Interviewer: What is the target, and where is the site?

Designer: It is Cgi121, a subunit of the EKC/KEOPS complex of Schizosaccharomyces pombe. The site spans helices and adjoining loops, and the binder is a nanobody. All structures and outcomes here are computed predictions, not measurements.

Interviewer: We number each chain sequentially, without an antibody scheme.

Target: MILPLFPETQVHVFVYENVSNCAAIHEQLISQNPIYDYAFLDAATILYKKQVYSAIIRALEDRRDEQMKTKTIHSEVILSLSPKTEISSAFRQFSMTKKSKNIVVVKIDSKLTEEEEFERLDKLVEGNRVEFSDEELQKLIDFKVLKKNYKLDPSTLENPLASILSSIALRGYS

Starting nanobody: QVQLVESGGGLVQAGGSLRLSCAASGFTFSDHHMAWFRRAPGKEREFVAAIAFTGKYTKYTDSVKGRFTISRDHAKNTVSLQMNSLRPEDTAVYYCAATYAWEYYQENTYLHWGQGTRVTVSA

What is the expected effect of the binder substitutions H32Y and F53W?

Designer: Essentially none, so the parent sequence, our best so far, stays. In CDR2, Trp53 keeps phenylalanine's packing against target His26 and Ile30, adds a hydrogen bond to His26 and reaches Lys98. Position 32, in CDR1, only grazes the target either way. Extra contacts need not improve a design.

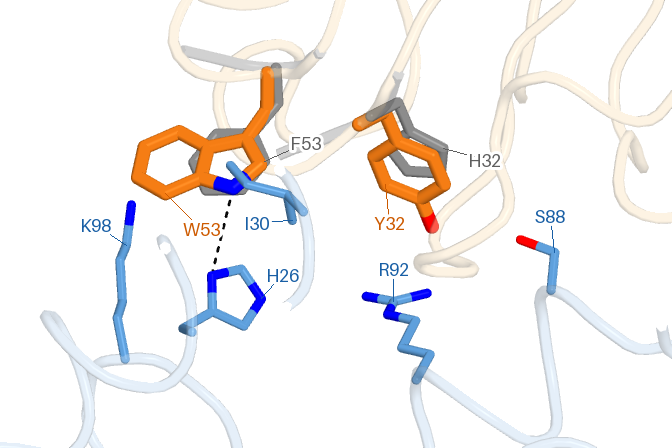
F53W and H32Y near target His26, Ile30, Ser88, Arg92 and Lys98, with old side chains gray, new ones orange and target residues blue. The close-ups each come from a single predicted structure, whose polar contacts are dashed; a bond that most other predictions lack is treated as absent in the text.

Interviewer: How would the binder fare with T54V and W102K?

Designer: Likely on par with the parent sequence, which stays, but in a different pose. Trp102 in CDR3 lay against target Leu29, Ile78 and Phe91, whereas lysine hydrogen-bonds to the backbone of Leu140. Binder position 54 moves from target Ile30 to Phe143 and Pro160, so the tie says little about the original site.

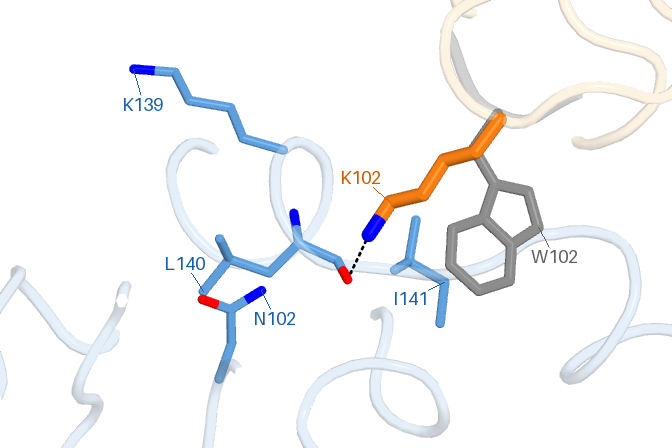
W102K near target Asn102, Lys139, Leu140 and Ile141, with the parent overlaid on the variant.

Interviewer: Is binding worse or better with F53Y and N108R?

Designer: Predicted to be better, and both carry forward. Tyr53 keeps the aromatic packing and adds a hydrogen bond to target His26. In CDR3, Arg108 trades a hydrogen bond to the target backbone at Lys69 for one at Met68, and lies against Lys69 and Ile87. Either substitution could be responsible.

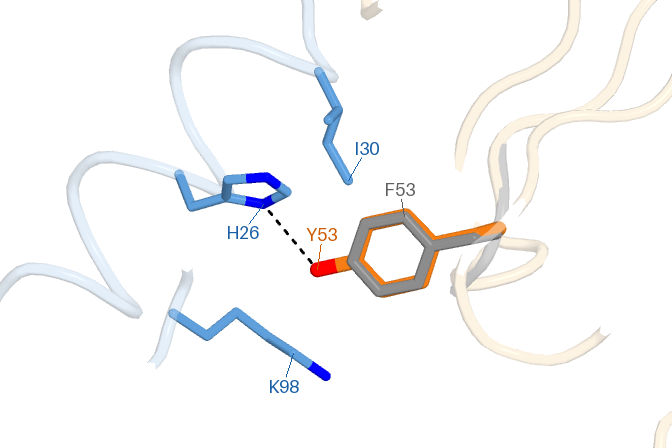
F53Y with target His26, Ile30 and Lys98.

Interviewer: What should we expect from T109D, in CDR3?

Designer: Greatly diminished predicted binding. Threonine rested on target Ile87, which aspartate hardly reaches. The pose shifts, and binder Tyr57 loses its hold on target Glu27. A charge beside that hydrophobic isoleucine is plausibly costly, despite new salt bridges elsewhere.

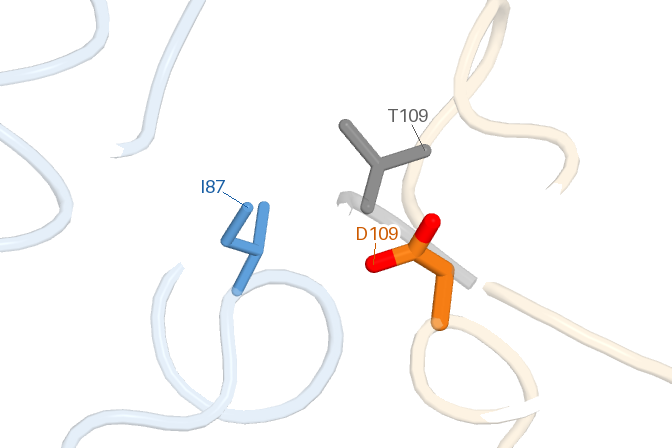
T109D with target Ile87.

Interviewer: And were the binder to carry T109A?

Designer: Likely slightly better, so it joins the parent sequence. Alanine only brushes target Glu86, Ile87 and Ser88, while binder Asp31 gains a salt bridge to target Arg92. Perhaps a smaller side chain lets its neighbors settle.

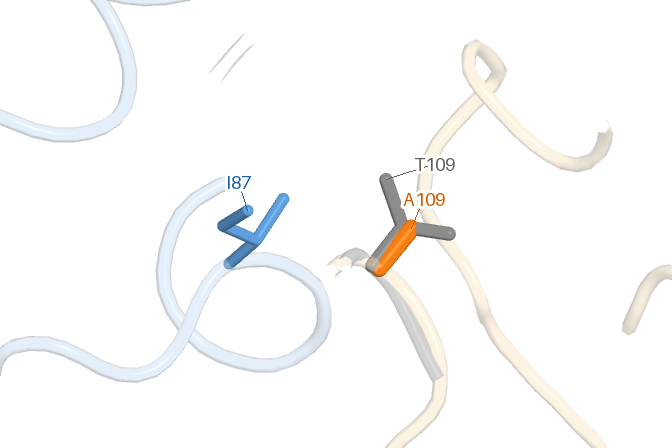
T109A with target Ile87.

Interviewer: Worse or better with A109I?

Designer: Far worse in the prediction, with no reliable placement of the binder. There are no contacts to interpret, though a branched side chain may be too bulky where alanine fitted.

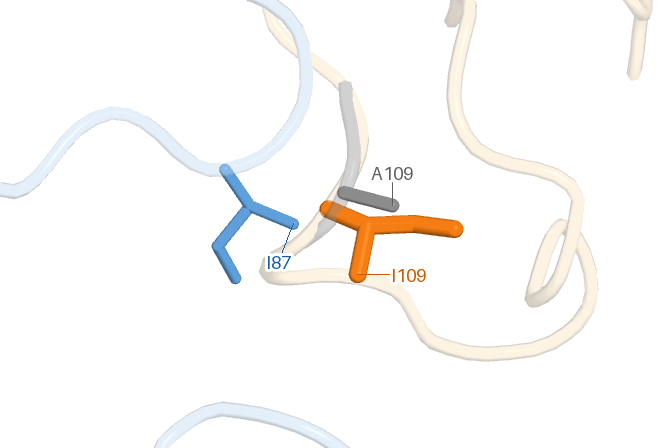
A109I with target Ile87.

Interviewer: What is the expected effect of A109K?

Designer: It is expected to diminish binding sharply. No dependable pose emerges here either, so I can only infer that a long, charged chain suits this spot poorly.

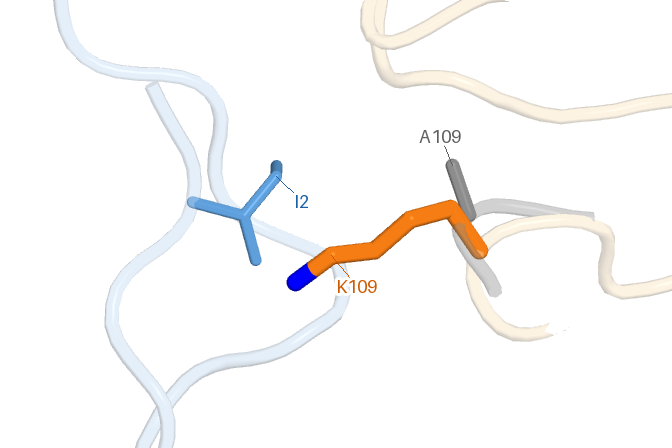
A109K near target Ile2, with the parent overlaid on the variant.

Interviewer: How would A101D compare?

Designer: Likely far worse than the parent sequence. Ala101, in CDR3, sits against target Phe91, and with aspartate the binder's placement becomes uncertain. Burying a carboxylate against that ring would probably cost it water without supplying a partner.

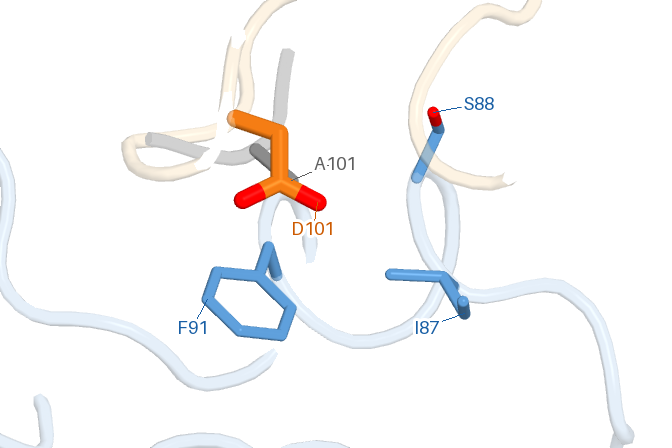
A101D with target Ile87, Ser88 and Phe91.

Interviewer: Is binding worse or better with L111E?

Designer: Slightly better, as modelled, and it is kept. Leucine, late in CDR3, simply leaned on target Glu86. Glutamate adds a hydrogen bond to target Ser88 and a salt bridge to Arg92. The gain may be limited because Glu86 carries the same charge and binder Asp31 loses its own bridge to Arg92.

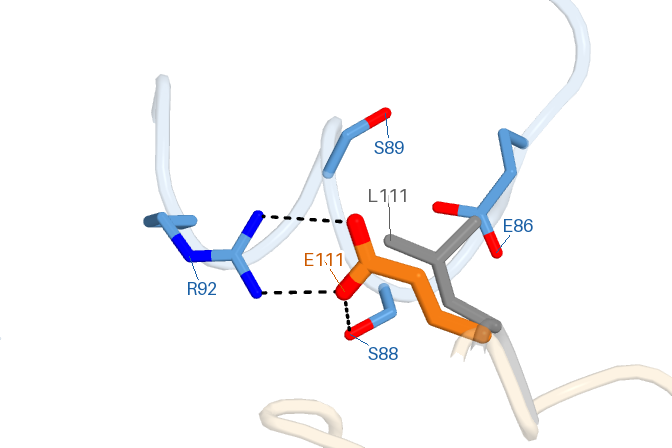
L111E with target Glu86, Ser88, Ser89 and Arg92.

Interviewer: What do you expect from a round with R108W and A109Y?

Designer: Much weaker predicted binding. Trp108 still touches target Ile87, and its backbone partner switches from Met68 to Lys69. Tyr109 reaches target Thr70, Ile87 and the backbone of Lys71, but binder His32, Tyr53 and Thr54 each lose a contact. Bulk at 109 would fit the earlier rounds as a cause, though tryptophan may contribute.

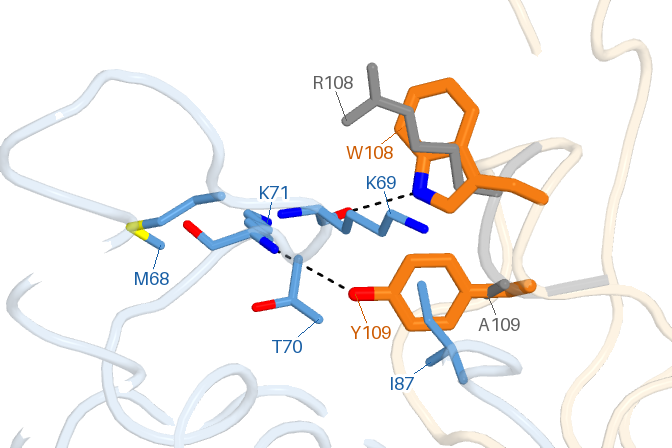
A109Y and R108W with target Met68, Lys69, Thr70, Lys71 and Ile87.

Interviewer: How would it fare with K59Y and E111L?

Designer: Likely level with the parent sequence, so neither is kept. Lys59, in CDR2, had no steady contact, while tyrosine meets target Gln32 and hydrogen-bonds to the backbone of Ser31. Leu111 gives up the polar bonds to target Ser88 and Arg92. A gain and a loss may cancel.

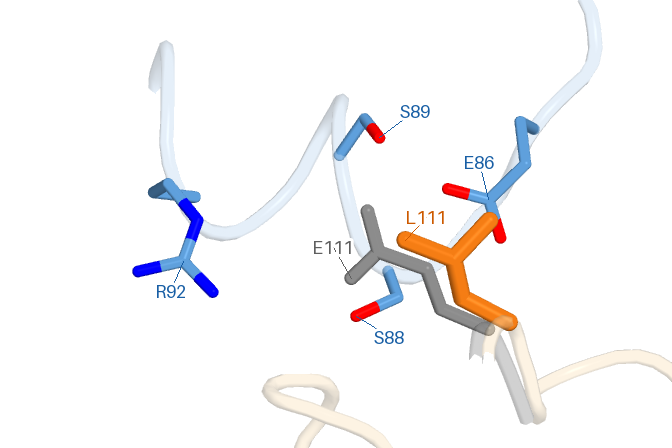
E111L with target Glu86, Ser88, Ser89 and Arg92.

Interviewer: Worse or better with K59M and A101Y?

Designer: Predicted to be far worse, without a trustworthy pose. I suspect tyrosine cannot fit where Ala101 meets target Phe91, but methionine's part cannot be separated.

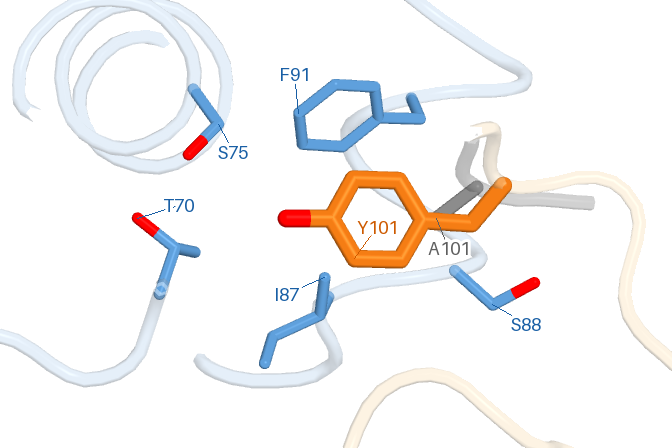
A101Y with target Thr70, Ser75, Ile87, Ser88 and Phe91.

Interviewer: What is the expected effect of K59F and Q106T?

Designer: They are expected to enhance binding, and both enter the parent sequence. Phe59 lays a ring against target Ser31 and Gln32, where lysine had no lasting contact. In CDR3, Gln106 touched target Lys71 and bonded to the backbone of Lys69, while threonine only skims that loop. Binder Tyr53 also switches its hydrogen bond from target His26 to Lys98. The new ring packing may help, but neither substitution is tested alone.

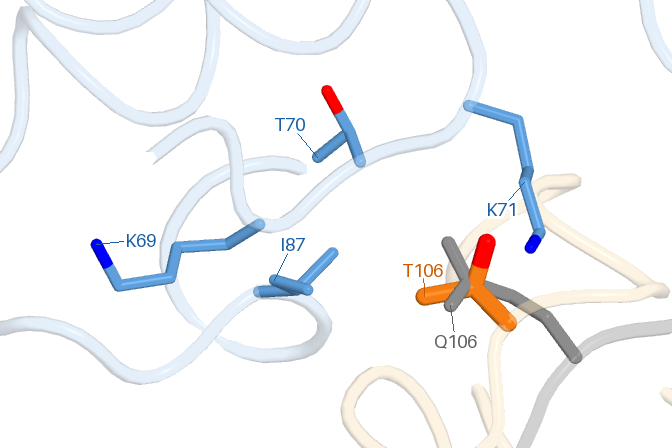
Q106T with target Lys69, Thr70, Lys71 and Ile87.

Interviewer: Suppose it carried Y57S and Y104Q?

Designer: Likely worse. Tyr57, in CDR2, covered target Glu27, Ile30 and Ser31, and serine keeps only Ser31. In CDR3, Gln104 engages target Gln32 but loses tyrosine's packing and backbone hydrogen bond at Ile30. Binder Lys56 also loses its salt bridge to Glu27. Stripping two rings from hydrophobic Ile30 probably matters.

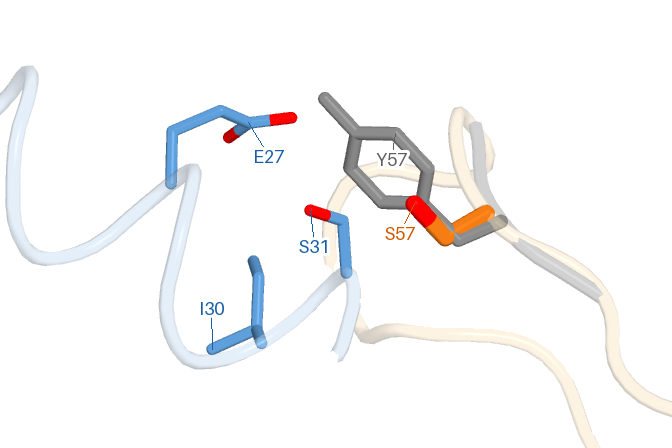
Y57S with target Glu27, Ile30 and Ser31.

Interviewer: Is binding worse or better with W102V and R108Y?

Designer: Neither: predicted binding is about unchanged, and the parent sequence stays. Of tryptophan's broad contacts, Val102 retains only target Ile30. Tyr108 rests on target Lys69 without arginine's like charge. That relief, with new contacts from binder Ala101 and Thr106, may offset the loss.

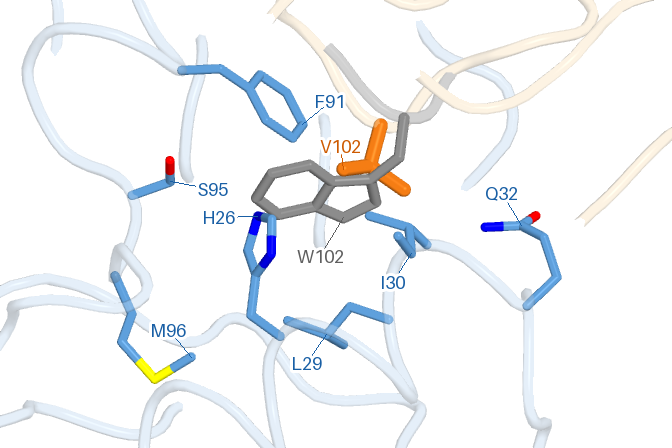
W102V with target His26, Leu29, Ile30, Gln32, Phe91 and Ser95.

Interviewer: What should Y53K and T106Q do?

Designer: They are expected to diminish binding greatly, and no credible pose appears. Earlier parent sequences tolerated Gln106, so suspicion falls on Lys53, which removes a ring from target His26 and Ile30 and could put positive charge near Lys98.

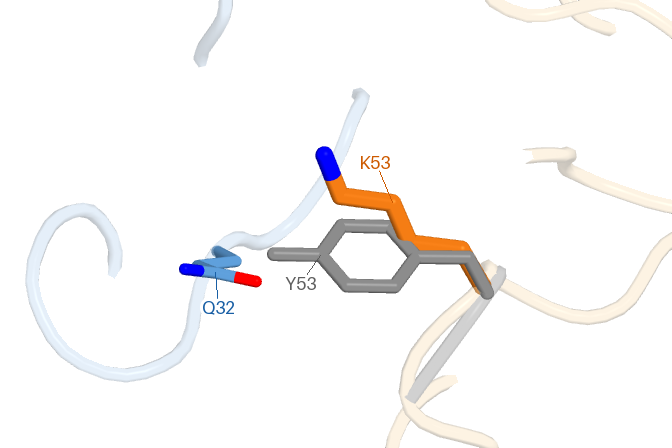
Y53K near target Gln32, with the parent overlaid on the variant.

Interviewer: How would the binder fare with H32E and E103W?

Designer: Likely far worse. Glu32 turns a hydrogen bond with target Arg92 into a salt bridge. In CDR3, Trp103 keeps a hydrogen bond to target Ser75 but loses glutamate's bond to the backbone of Lys71. Binder Phe59, Thr99 and Trp102 also shed contacts. The large ring may disturb the fit, though the pairing leaves the cause open.

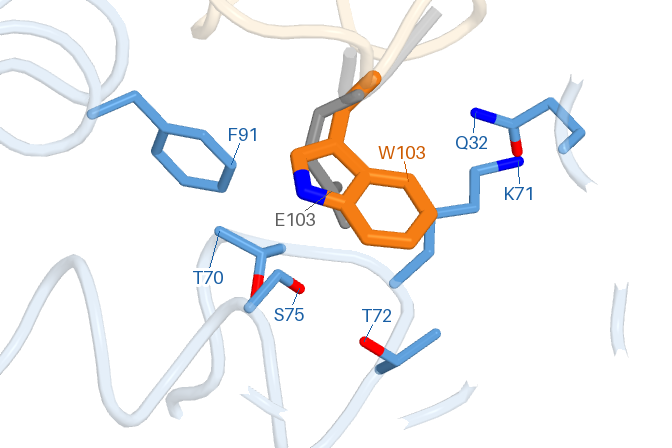
E103W with target Gln32, Thr70, Lys71, Thr72, Ser75 and Phe91.

Interviewer: Which design ranks highest overall?

Designer: The one carrying F53Y, K59F, Q106T, N108R, T109A and L111E. It is predicted to bind far better than the start, with a confidently modelled interface.

Its sequence: QVQLVESGGGLVQAGGSLRLSCAASGFTFSDHHMAWFRRAPGKEREFVAAIAYTGKYTFYTDSVKGRFTISRDHAKNTVSLQMNSLRPEDTAVYYCAATYAWEYYTERAYEHWGQGTRVTVSA

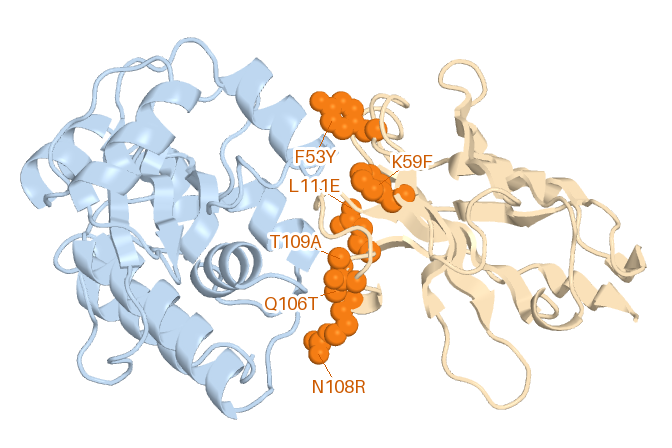
The final complex, target pale blue and binder pale orange, with side chains that differ from the start as orange spheres.

Interviewer: What does this target want from a binder?

Designer: The predictions favor aromatic rings around the target stretch from His26 to Gln32, supplied by binder Tyr53, Tyr57, Phe59, Trp102 and Tyr104, although valine at 102 ties when paired with Tyr108. They also favor matched polar partners: binder Lys56 with target Glu27, binder Glu103 with target Ser75 and the Lys71 backbone, and, more modestly, binder Glu111 with target Ser88 and Arg92.

At binder positions 101 and 109, facing target Phe91 and Ile87, they favor small, uncharged alanine. They argue against charge or bulk there and, less certainly because the substitutions came in pairs, against lysine at 53, tryptophan at 103, or removing the rings at 57 and 104 together.